Sequence variants of a minibinder against ribosomal RNA small subunit methyltransferase E

The binder covered a surface of ribosomal RNA small subunit methyltransferase E from Bacteroidales that comprised an exposed strand, the neighbouring strands and loops, and one face of a helix bearing both lysines and nonpolar side chains. All structures and outcomes described here were computed rather than measured, with the effect of each edit judged from a prediction of the complex.

The target sequence, which may represent one domain of the protein, was: MREGDKLTVTDGQGSFYECTLLQANPKQCLVDIQNCIEKPKGWGYNLRIAFAPTKQMERNEWFVEKAVEIGIDRFTPMLCHYSERREVKTERLEKIAVSAMKQSQRSYLPKIDELSQFEKVISEPFNGKKYIAHCYDLPKKQLAQHYKKDENAFFLIGPEGDFSQEEVEKAIATGFEPVTLGDSRLRTETACLVAIHTIHVINSLS

The starting minibinder, 78 residues long, was: RLMLQTIFPSIVDGEPVYSASATAPEREVLAVTVDGTPFDEENGDEVQHEVDLRFRDKATDEVSDFTLYAFIPNWLKQ

Backbone model:
């Protein structure tokens, strides 16, 4: 980059700023932040996903990156009974989310919660529909047949070993509705992306 | 209109330490902090800066916080 070049800066809250590079050298970079361009979030509903982080952090990073590209409002890492990863440094996931926001030319940075216990996560109020995806032989509806256009949605996606039966019962008791995402067992990160994308697809059908 | 000066890193114990300053015509700048994350990904010639600003509005005397994300060439890799 050279002096006089244009670059873009975002606040992560719906604004882009056109900027001019006034000084570019190895010891000092001076940027003039000039024009604000508002870009609305590309969806009118709120999407939250609580997920059990996978053992390999690279897979969690991949999920965050792709979910930001697709469009999401909030990530809630959670500890479940069968979770393999019981500690996570969310600062790394936040850096991945910012990078993905730039790459996808979005101006909204999703919130990433600190790792929380399953019981705390399911007890939090949420203004919208709450869903739990699991593999137990319980009555379930297809997500696409249950979700209605423009609803806010909160998904619980468990670890690779699934939720415990007790966890599923507790989630149902607090208003989470069982859903299926399809006929095949999906990896945690894949299930997360499928849930998010399905909501966006349903909202694009009009 | 905001003017942001990002100073490229001093190396401390083998690690980059970033600094920044800012000016704004209608606001008193109370604090500026900056963080920098080098990228080694496919487009990895940039440093992701998170710039946190604290302002006092000169007209209302209200204090507010503001965060900017800027992607600037990674001079340490070039």
């Amino acid at each position: 980059m050279r002096e006089g070049d244009k670059l873009t800066v975002t606040d992560g809250q719906g604004s882009f700023y056109e900027c001019t590079l006034l000084q570019a050298n190895p010891k000092q970079c001076l940027v003039d932040i000039q024009n604000c361009i508002e870009k609305p979030k590309g969806w009118g509903y709120n999407l939250r996903i609580a997920f059990a982080p996978t053992k390999q952090m690279e897979r969690n990073e991949w999920f965050v990156e792709k979910a930001v590209e697709i469009g999401i409002d909030r990530f809630t890492p959670m500890l479940c009974h069968y979770s393999e990863r019981r500690e996570v440094k969310t600062e790394r996931l936040e850096k991945i989310a910012v990078s993905a926001m730039k790459q996808s030319q979005r101006s909204y940075l999703p919130k990433i919660d600190e790792l929380s216990q399953f019981e705390k996560v399911i007890s939090e109020p949420f203004n919208g529909k709450k869903y739990i995806a699991h593999c137990y032989d319980l009555p379930k509806k297809q997500l696409a047949q249950h979700y209605k256009k423009d609803e806010n949605a909160f998904f619980l996606i468990g670890p690779e070993g699934d939720f415990s039966q007790e966890e599923v019962e507790k989630a149902i008791a607090t208003g989470f509705e069982p859903v299926t995402l399809g006929d095949s067992r999906l990896r945690t990160e894949t299930a997360c992306l499928v849930a998010i994308h399905t909501i966006h697809v349903i909202n694009s059908l009009s | 209109r905001l003017m942001l000066q990002t100073i490229f890193p001093s190396i401390v114990d083998g690690e980059p330490v970033y600094s920044a300053s800012a000016t704004a015509p209608e606001r008193e700048v109370l604090a500026v902090t900056v963080d920098g994350t080098p990228f080694d990904e496919e487009n990895g010639d940039e440093v992701q800066h998170e710039v946190d600003l604290r302002f006092r509005d000169k007209a209302t005397d209200e204090v507010s916080d503001f965060t900017l994300y800027a992607f600037i060439p990674n001079w340490l890799k070039q």

Each variant was made from the template, meaning the best design up to that point, and was compared with it.

The edit L to N at position 4, in the binder's first strand, was expected to reduce affinity. L4 had formed a backbone hydrogen bond with target V31 and rested against target I33, whereas the variant could not be placed reliably on the target. Asparagine is polar and poorly suited to strands, so it may have undermined both the packing and the strand pairing. The template kept L4.

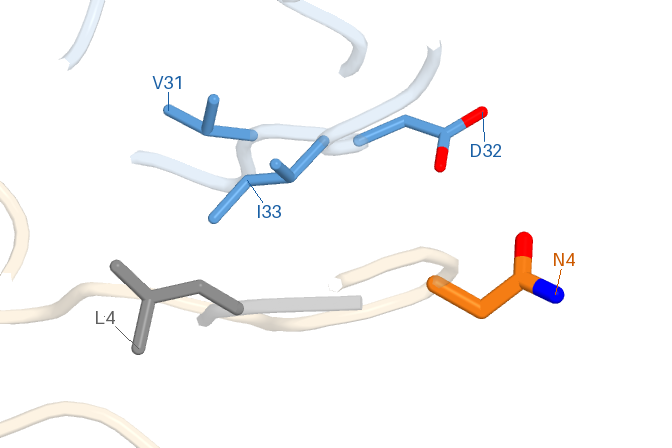
L to N at position 4, overlaid on the template's pose, with the old side chain in gray, the new one in orange and target V31, D32 and I33 in blue. In every panel, a dashed line is a polar contact in that particular model; the description keeps to bonds found in a majority of the models.

Changing L to S at position 4 was also expected to reduce affinity, and the edit was not kept. Again, no dependable binding arrangement replaced the leucine's contacts with target V31 and I33. The two results suggested that small polar side chains could not support this stretch of strand, even though their backbones offered the same hydrogen-bonding groups.

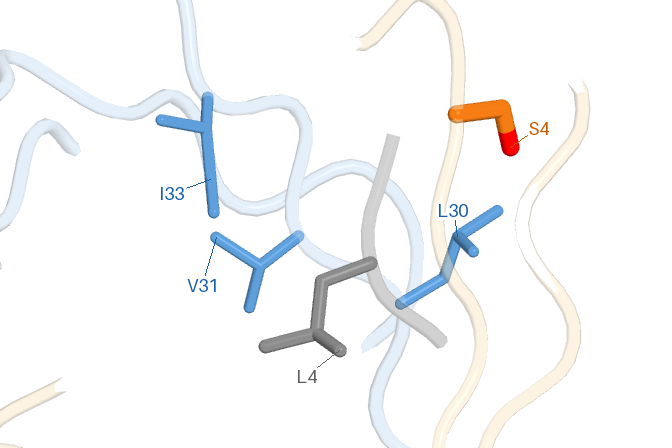
L to S at position 4, overlaid on the template's pose, with target L30, V31 and I33.

For P to L at position 73, in the binder's fifth strand, the prediction was reduced affinity. P73 had lain against target M1, and with leucine the position of the binder became uncertain. Both residues are nonpolar, so the proline's compact ring or its restraint on the backbone may have been what mattered. P73 was retained.

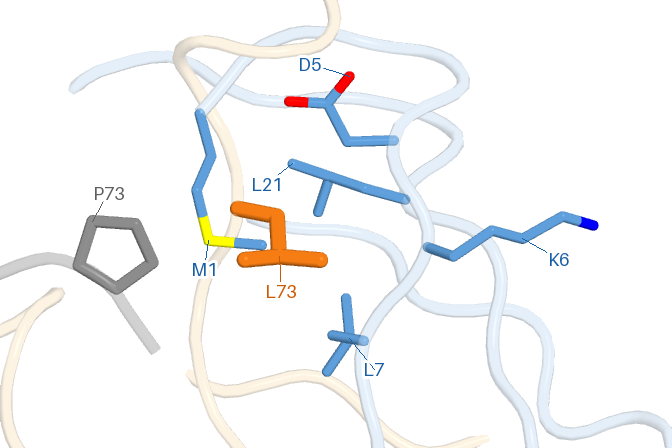
P to L at position 73, overlaid on the template's pose, with target M1, D5, K6, L7 and L21.

A variant combining F to R at position 8 with I to L at position 72 was expected to enhance affinity greatly. In the first strand, F8 had contacted target P26, K27 and C29, while R8 stayed against P26 and made a backbone hydrogen bond with it. In the fifth strand, I72 had touched target C29, while L72 reached target V31. Along the target helix, binder F39 gained contacts with K102 and Q103, and binder Q48 with S99.

Arginine may have suited the polar target loop, and leucine's different branching may have fitted the nonpolar strand surface more closely. Neither edit was tested alone, so the gain belonged to the pair, and both entered the template.

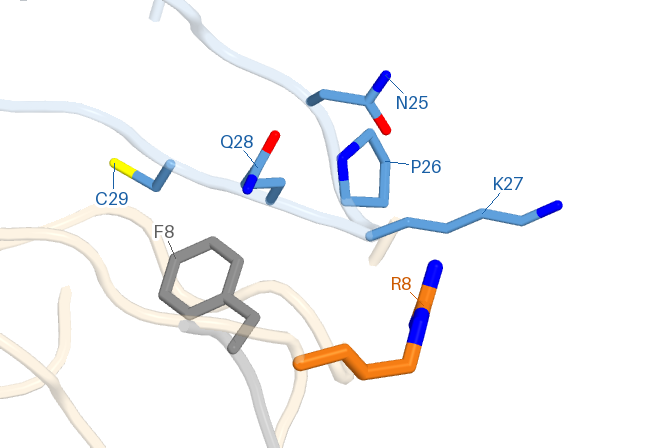
F to R at position 8, with target N25, P26, K27, Q28 and C29.

The edit Q to L at position 5 was expected to enhance affinity by a large margin. Q5, in the first strand, had lain against target Q28 and L30. L5 instead formed a backbone hydrogen bond with target V31, which binder L4 gave up, and packed against target I33. Binder M3 lost contact with target L22 and D32, while binder L2 gained target Y17, Q34 and N35. Because L5 took over the former role of L4, the strand appeared to have slipped by one residue along its partner, plausibly favoured by the nonpolar pairing of leucine with isoleucine. This variant became the template.

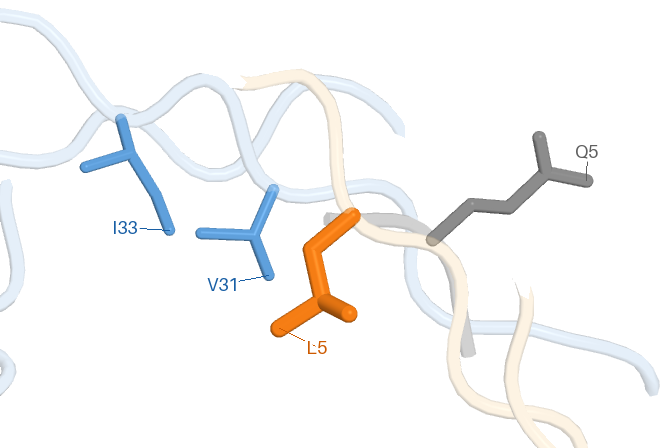
Q to L at position 5, with the earlier binder overlaid on the new pose beside target V31 and I33.

Together, L to I at position 2 and Y to L at position 69 were expected to reduce affinity sharply. L2, in the first strand, had made a backbone hydrogen bond with target I33 and contacted target Y17, I33, Q34 and N35. Y69, in the fifth strand, had paired with the backbone of target T10 and packed among target T10, D11, G12, V98, M101 and L109.

In the variant the binder moved. I2 only grazed target K6, T8 and K102, while L69 lay against target Q28 and paired with the backbone of C29 and V31. Binder F66 and L68 both lost target D11, and F66 also lost target Y17. This comparison could not apportion the loss between the edits, and neither was kept.

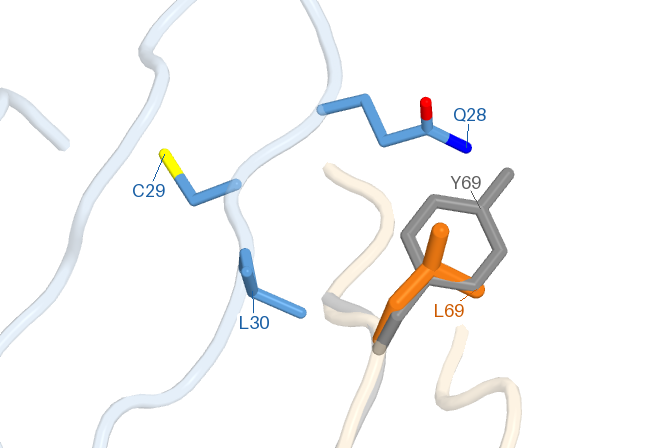
Y to L at position 69, with the earlier binder overlaid on the new pose beside target Q28, C29 and L30.

Changing W to L at position 75, in the loop near the binder's C terminus, was expected to enhance affinity. W75 had contacted target A24, N25, P26 and C29, and L75 exchanged P26 for Q28. Packing was gained between binder R1 and target D32, binder A70 and target V9, and binder L72 and target V31. At the target helix, binder T37 lost K95, and S99 lost both its contact with binder F39 and its hydrogen bond from binder Q48. A side chain smaller than tryptophan may have let the fifth strand settle more closely. L75 was carried forward.

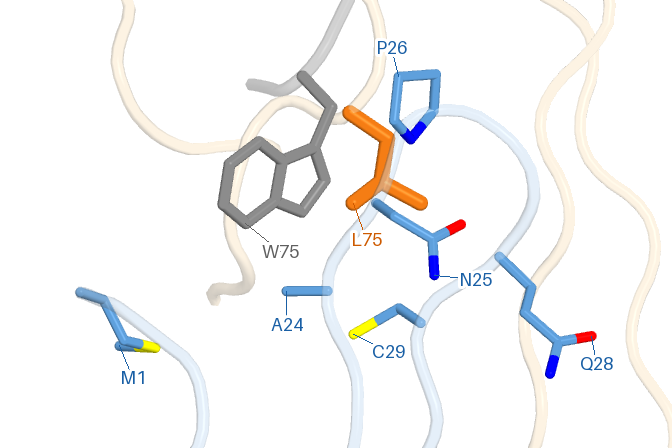
W to L at position 75, with target M1, A24, N25, P26, Q28 and C29.

With F to N at position 39, predicted affinity stayed about the same. F39, in a binder loop, had leaned on target K102, whereas N39 made only marginal contact with target S99 and K102. Binder Q48 gained packing against target K95. The aromatic contact therefore seemed dispensable, but the template was left unchanged.

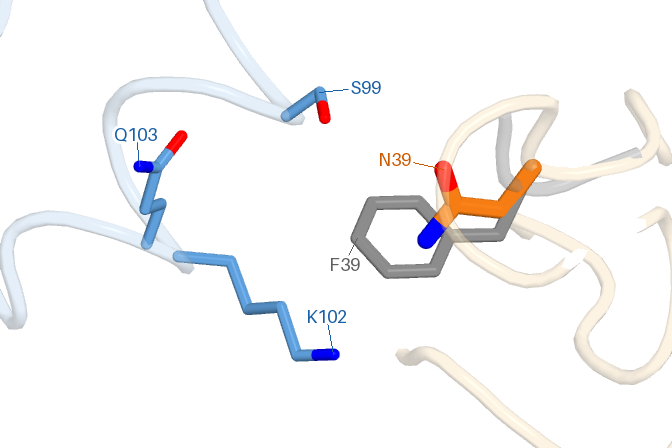
F to N at position 39, with target S99, K102 and Q103.

The edit L to F at position 75 was expected to have little effect on affinity. F75 kept target A24, N25 and C29 and traded Q28 for P26, while binder F39 regained target S99 and binder R1 lost its packing against target D32. Phenylalanine thus touched the same residues as tryptophan yet performed like leucine, which pointed to tryptophan's size, rather than aromatic character, as the earlier drawback. L75 remained.

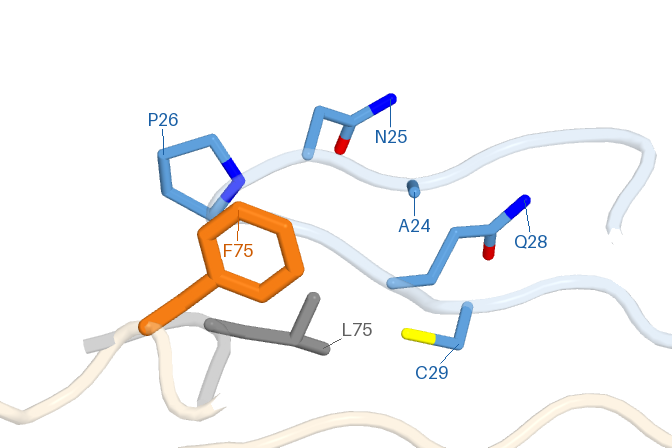
L to F at position 75, with target A24, N25, P26, Q28 and C29.

Made alone, Y to L at position 69 was expected to reduce affinity greatly. The tyrosine had bridged target T10, D11 and G12 on one side and target V98, M101 and L109 on the other, and without it no reliable placement emerged. Leucine probably lacked the reach and flat surface needed to span these segments. This edit was sufficient for a large predicted loss with L2 intact, and it was not adopted.

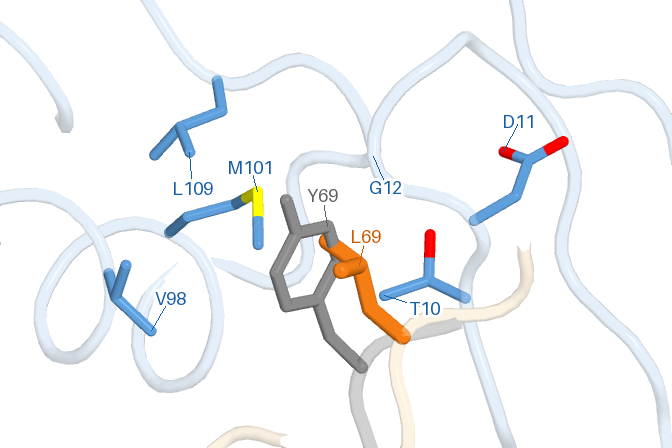
Y to L at position 69, with target T10, D11, G12, V98, M101 and L109.

Changing L to I at position 75 left expected affinity essentially unaltered. I75 preserved the leucine's contacts with target A24, N25, Q28 and C29 and added P26, and binder F39 gained target S99. The site appeared indifferent to side-chain branching, and the template stayed as it was.

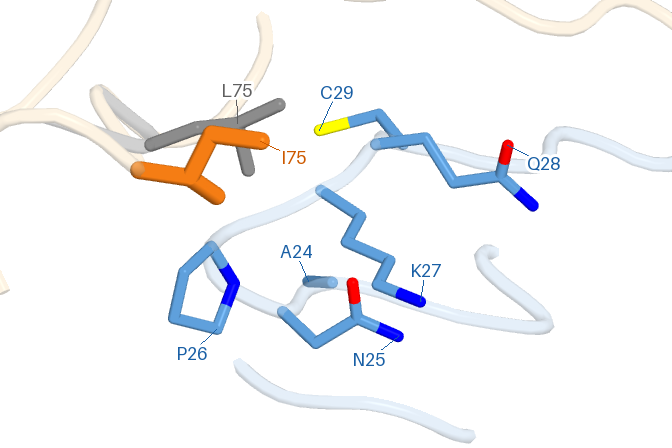
L to I at position 75, with the target segment from A24 to C29.

A variant carrying P to M at position 9 and F to V at position 39 was expected to bind about as well as the template. P9, in the first strand, had only brushed target P26, K27 and Q28. M9, which has the backbone amide hydrogen that proline lacks, formed a backbone hydrogen bond with K27. V39 lost the contact with target K102 and found no consistent replacement. Binder Q78 gained target A24, N25 and P26 as binder L75 lost A24 and N25. The changes may have cancelled or each been minor, and neither edit was kept.

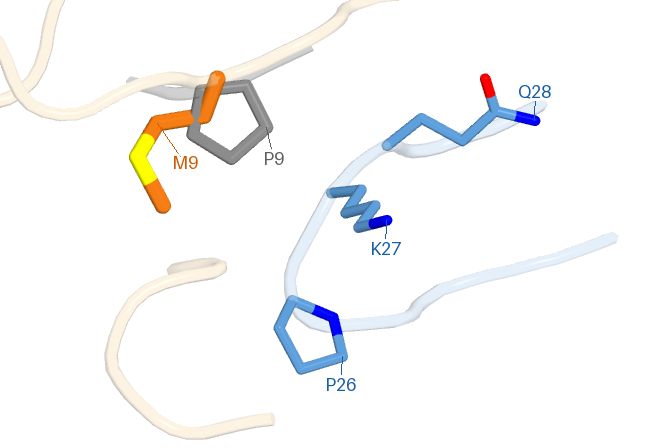
P to M at position 9, with target P26, K27 and Q28.

For R to G at position 1, no appreciable change in affinity was predicted. R1 had packed against target D32 and formed a salt bridge with it, whereas G1 scarcely reached target D32, I33 and Q34. Binder L2 also lost its packing against I33. Salt bridges at exposed chain ends often contribute little because water competes for both charges, which may have applied here. The template kept R1.

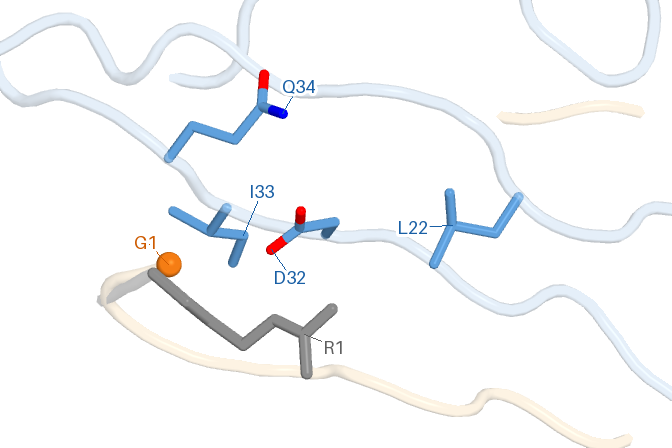
R to G at position 1, with target L22, D32, I33 and Q34.

Pairing F to A at position 66 with L to Q at position 75 was expected to leave affinity much as before. F66, in the fifth strand, had packed against target D11 and Y17, while A66 had no persistent partner. Q75 lost target A24 but still touched N25, Q28 and C29, and it hydrogen-bonded to the backbone of N25 and Q28. These bonds may have offset the missing ring, or both positions may simply have been tolerant. Neither edit was carried forward.

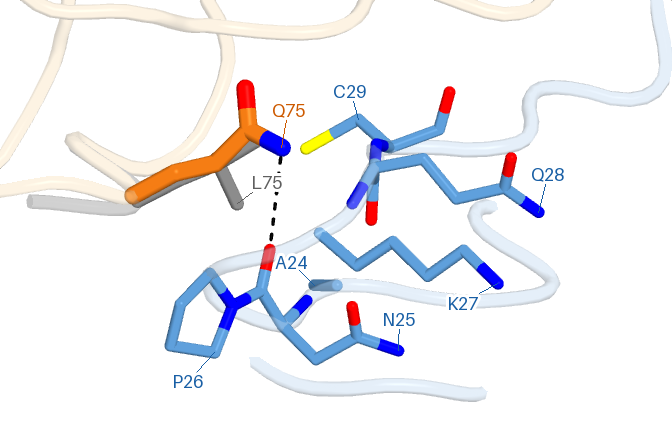
L to Q at position 75, with the target segment from A24 to C29.

Predicted affinity after P to F at position 9 and L to A at position 75 was close to that of the template. Like methionine, F9 replaced the proline's glancing contacts with a backbone hydrogen bond to target K27. A75 gave up the leucine's contacts and touched only target P26, which binder Q78 also reached. The bond to K27 again came without a net gain, although it was never examined in isolation, and the template was retained.

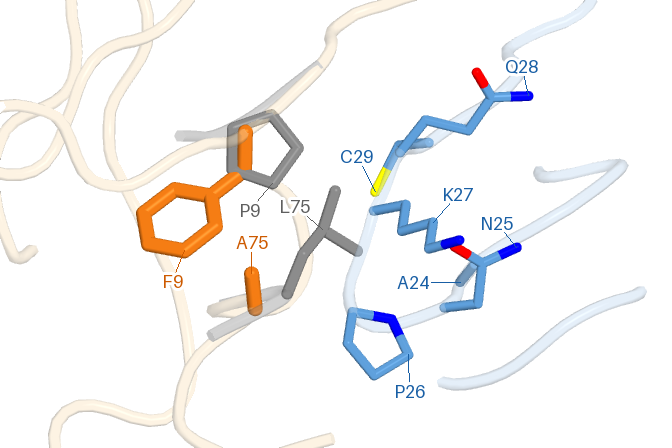
L to A at position 75 and P to F at position 9, with the target segment from A24 to C29.

The combination of M to F at position 3 and F to K at position 66 was expected to be roughly neutral for affinity. In the first strand, F3 reproduced the methionine's backbone hydrogen bond and packing with target I33. K66 replaced packing against target D11 and Y17 with a salt bridge to D11 and a hydrogen bond to Y17, suggesting that this patch could accept either a ring or a positive charge. The edits were not adopted.

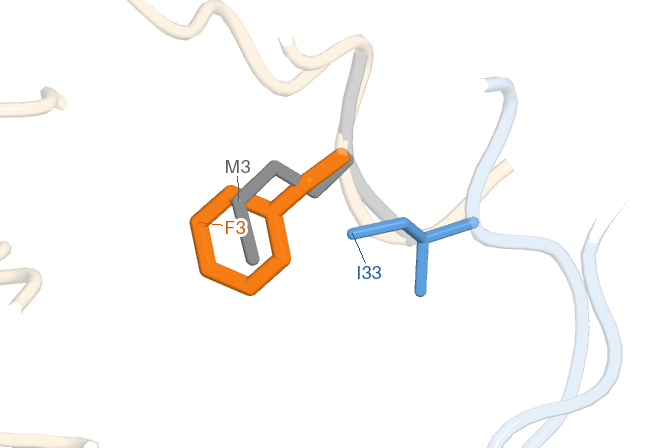
M to F at position 3, with target I33.

The best design overall carried F to R at position 8, I to L at position 72, Q to L at position 5 and W to L at position 75. Its interface was modelled with confidence, and its predicted affinity was far higher than that of the starting design.

Its sequence was: RLMLLTIRPSIVDGEPVYSASATAPEREVLAVTVDGTPFDEENGDEVQHEVDLRFRDKATDEVSDFTLYAFLPNLLKQ

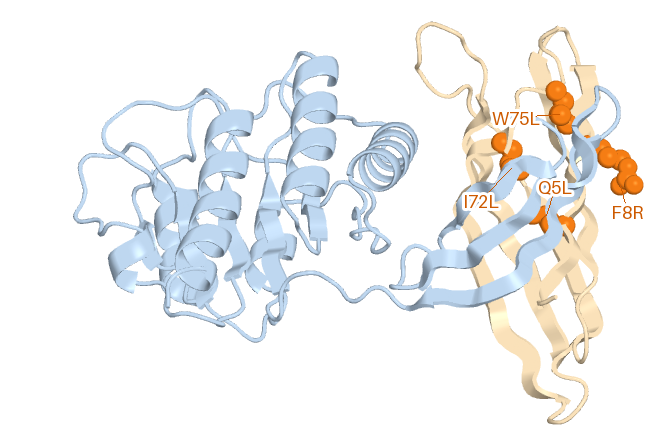
The whole final complex, with the target in pale blue, the binder in pale orange and the side chains that differ from the start as orange spheres.

The predictions favoured a binder whose first strand paired with the backbone of target C29, V31 and I33 and whose fifth strand spanned the surface leading to the target helix. Single edits supported tyrosine at binder position 69 between the target loop and helix, leucine at 5 against target I33, leucine at 4, and proline at 73 against target M1 and L21. Arginine at 8 and leucine at 72 were favoured as a pair. Position 75 did best with a side chain smaller than tryptophan, with leucine, isoleucine and phenylalanine about equal. Binder D35 and E46 formed salt bridges with target K95 and K102, respectively, but were never varied.

Binder positions 1 and 39 tolerated the edits tried, as did 3, 9 and 66 within paired edits. The choices to avoid, according to the predictions, were small polar residues at 4, glutamine at 5, tryptophan at 75, and leucine in place of either P73 or, above all, Y69.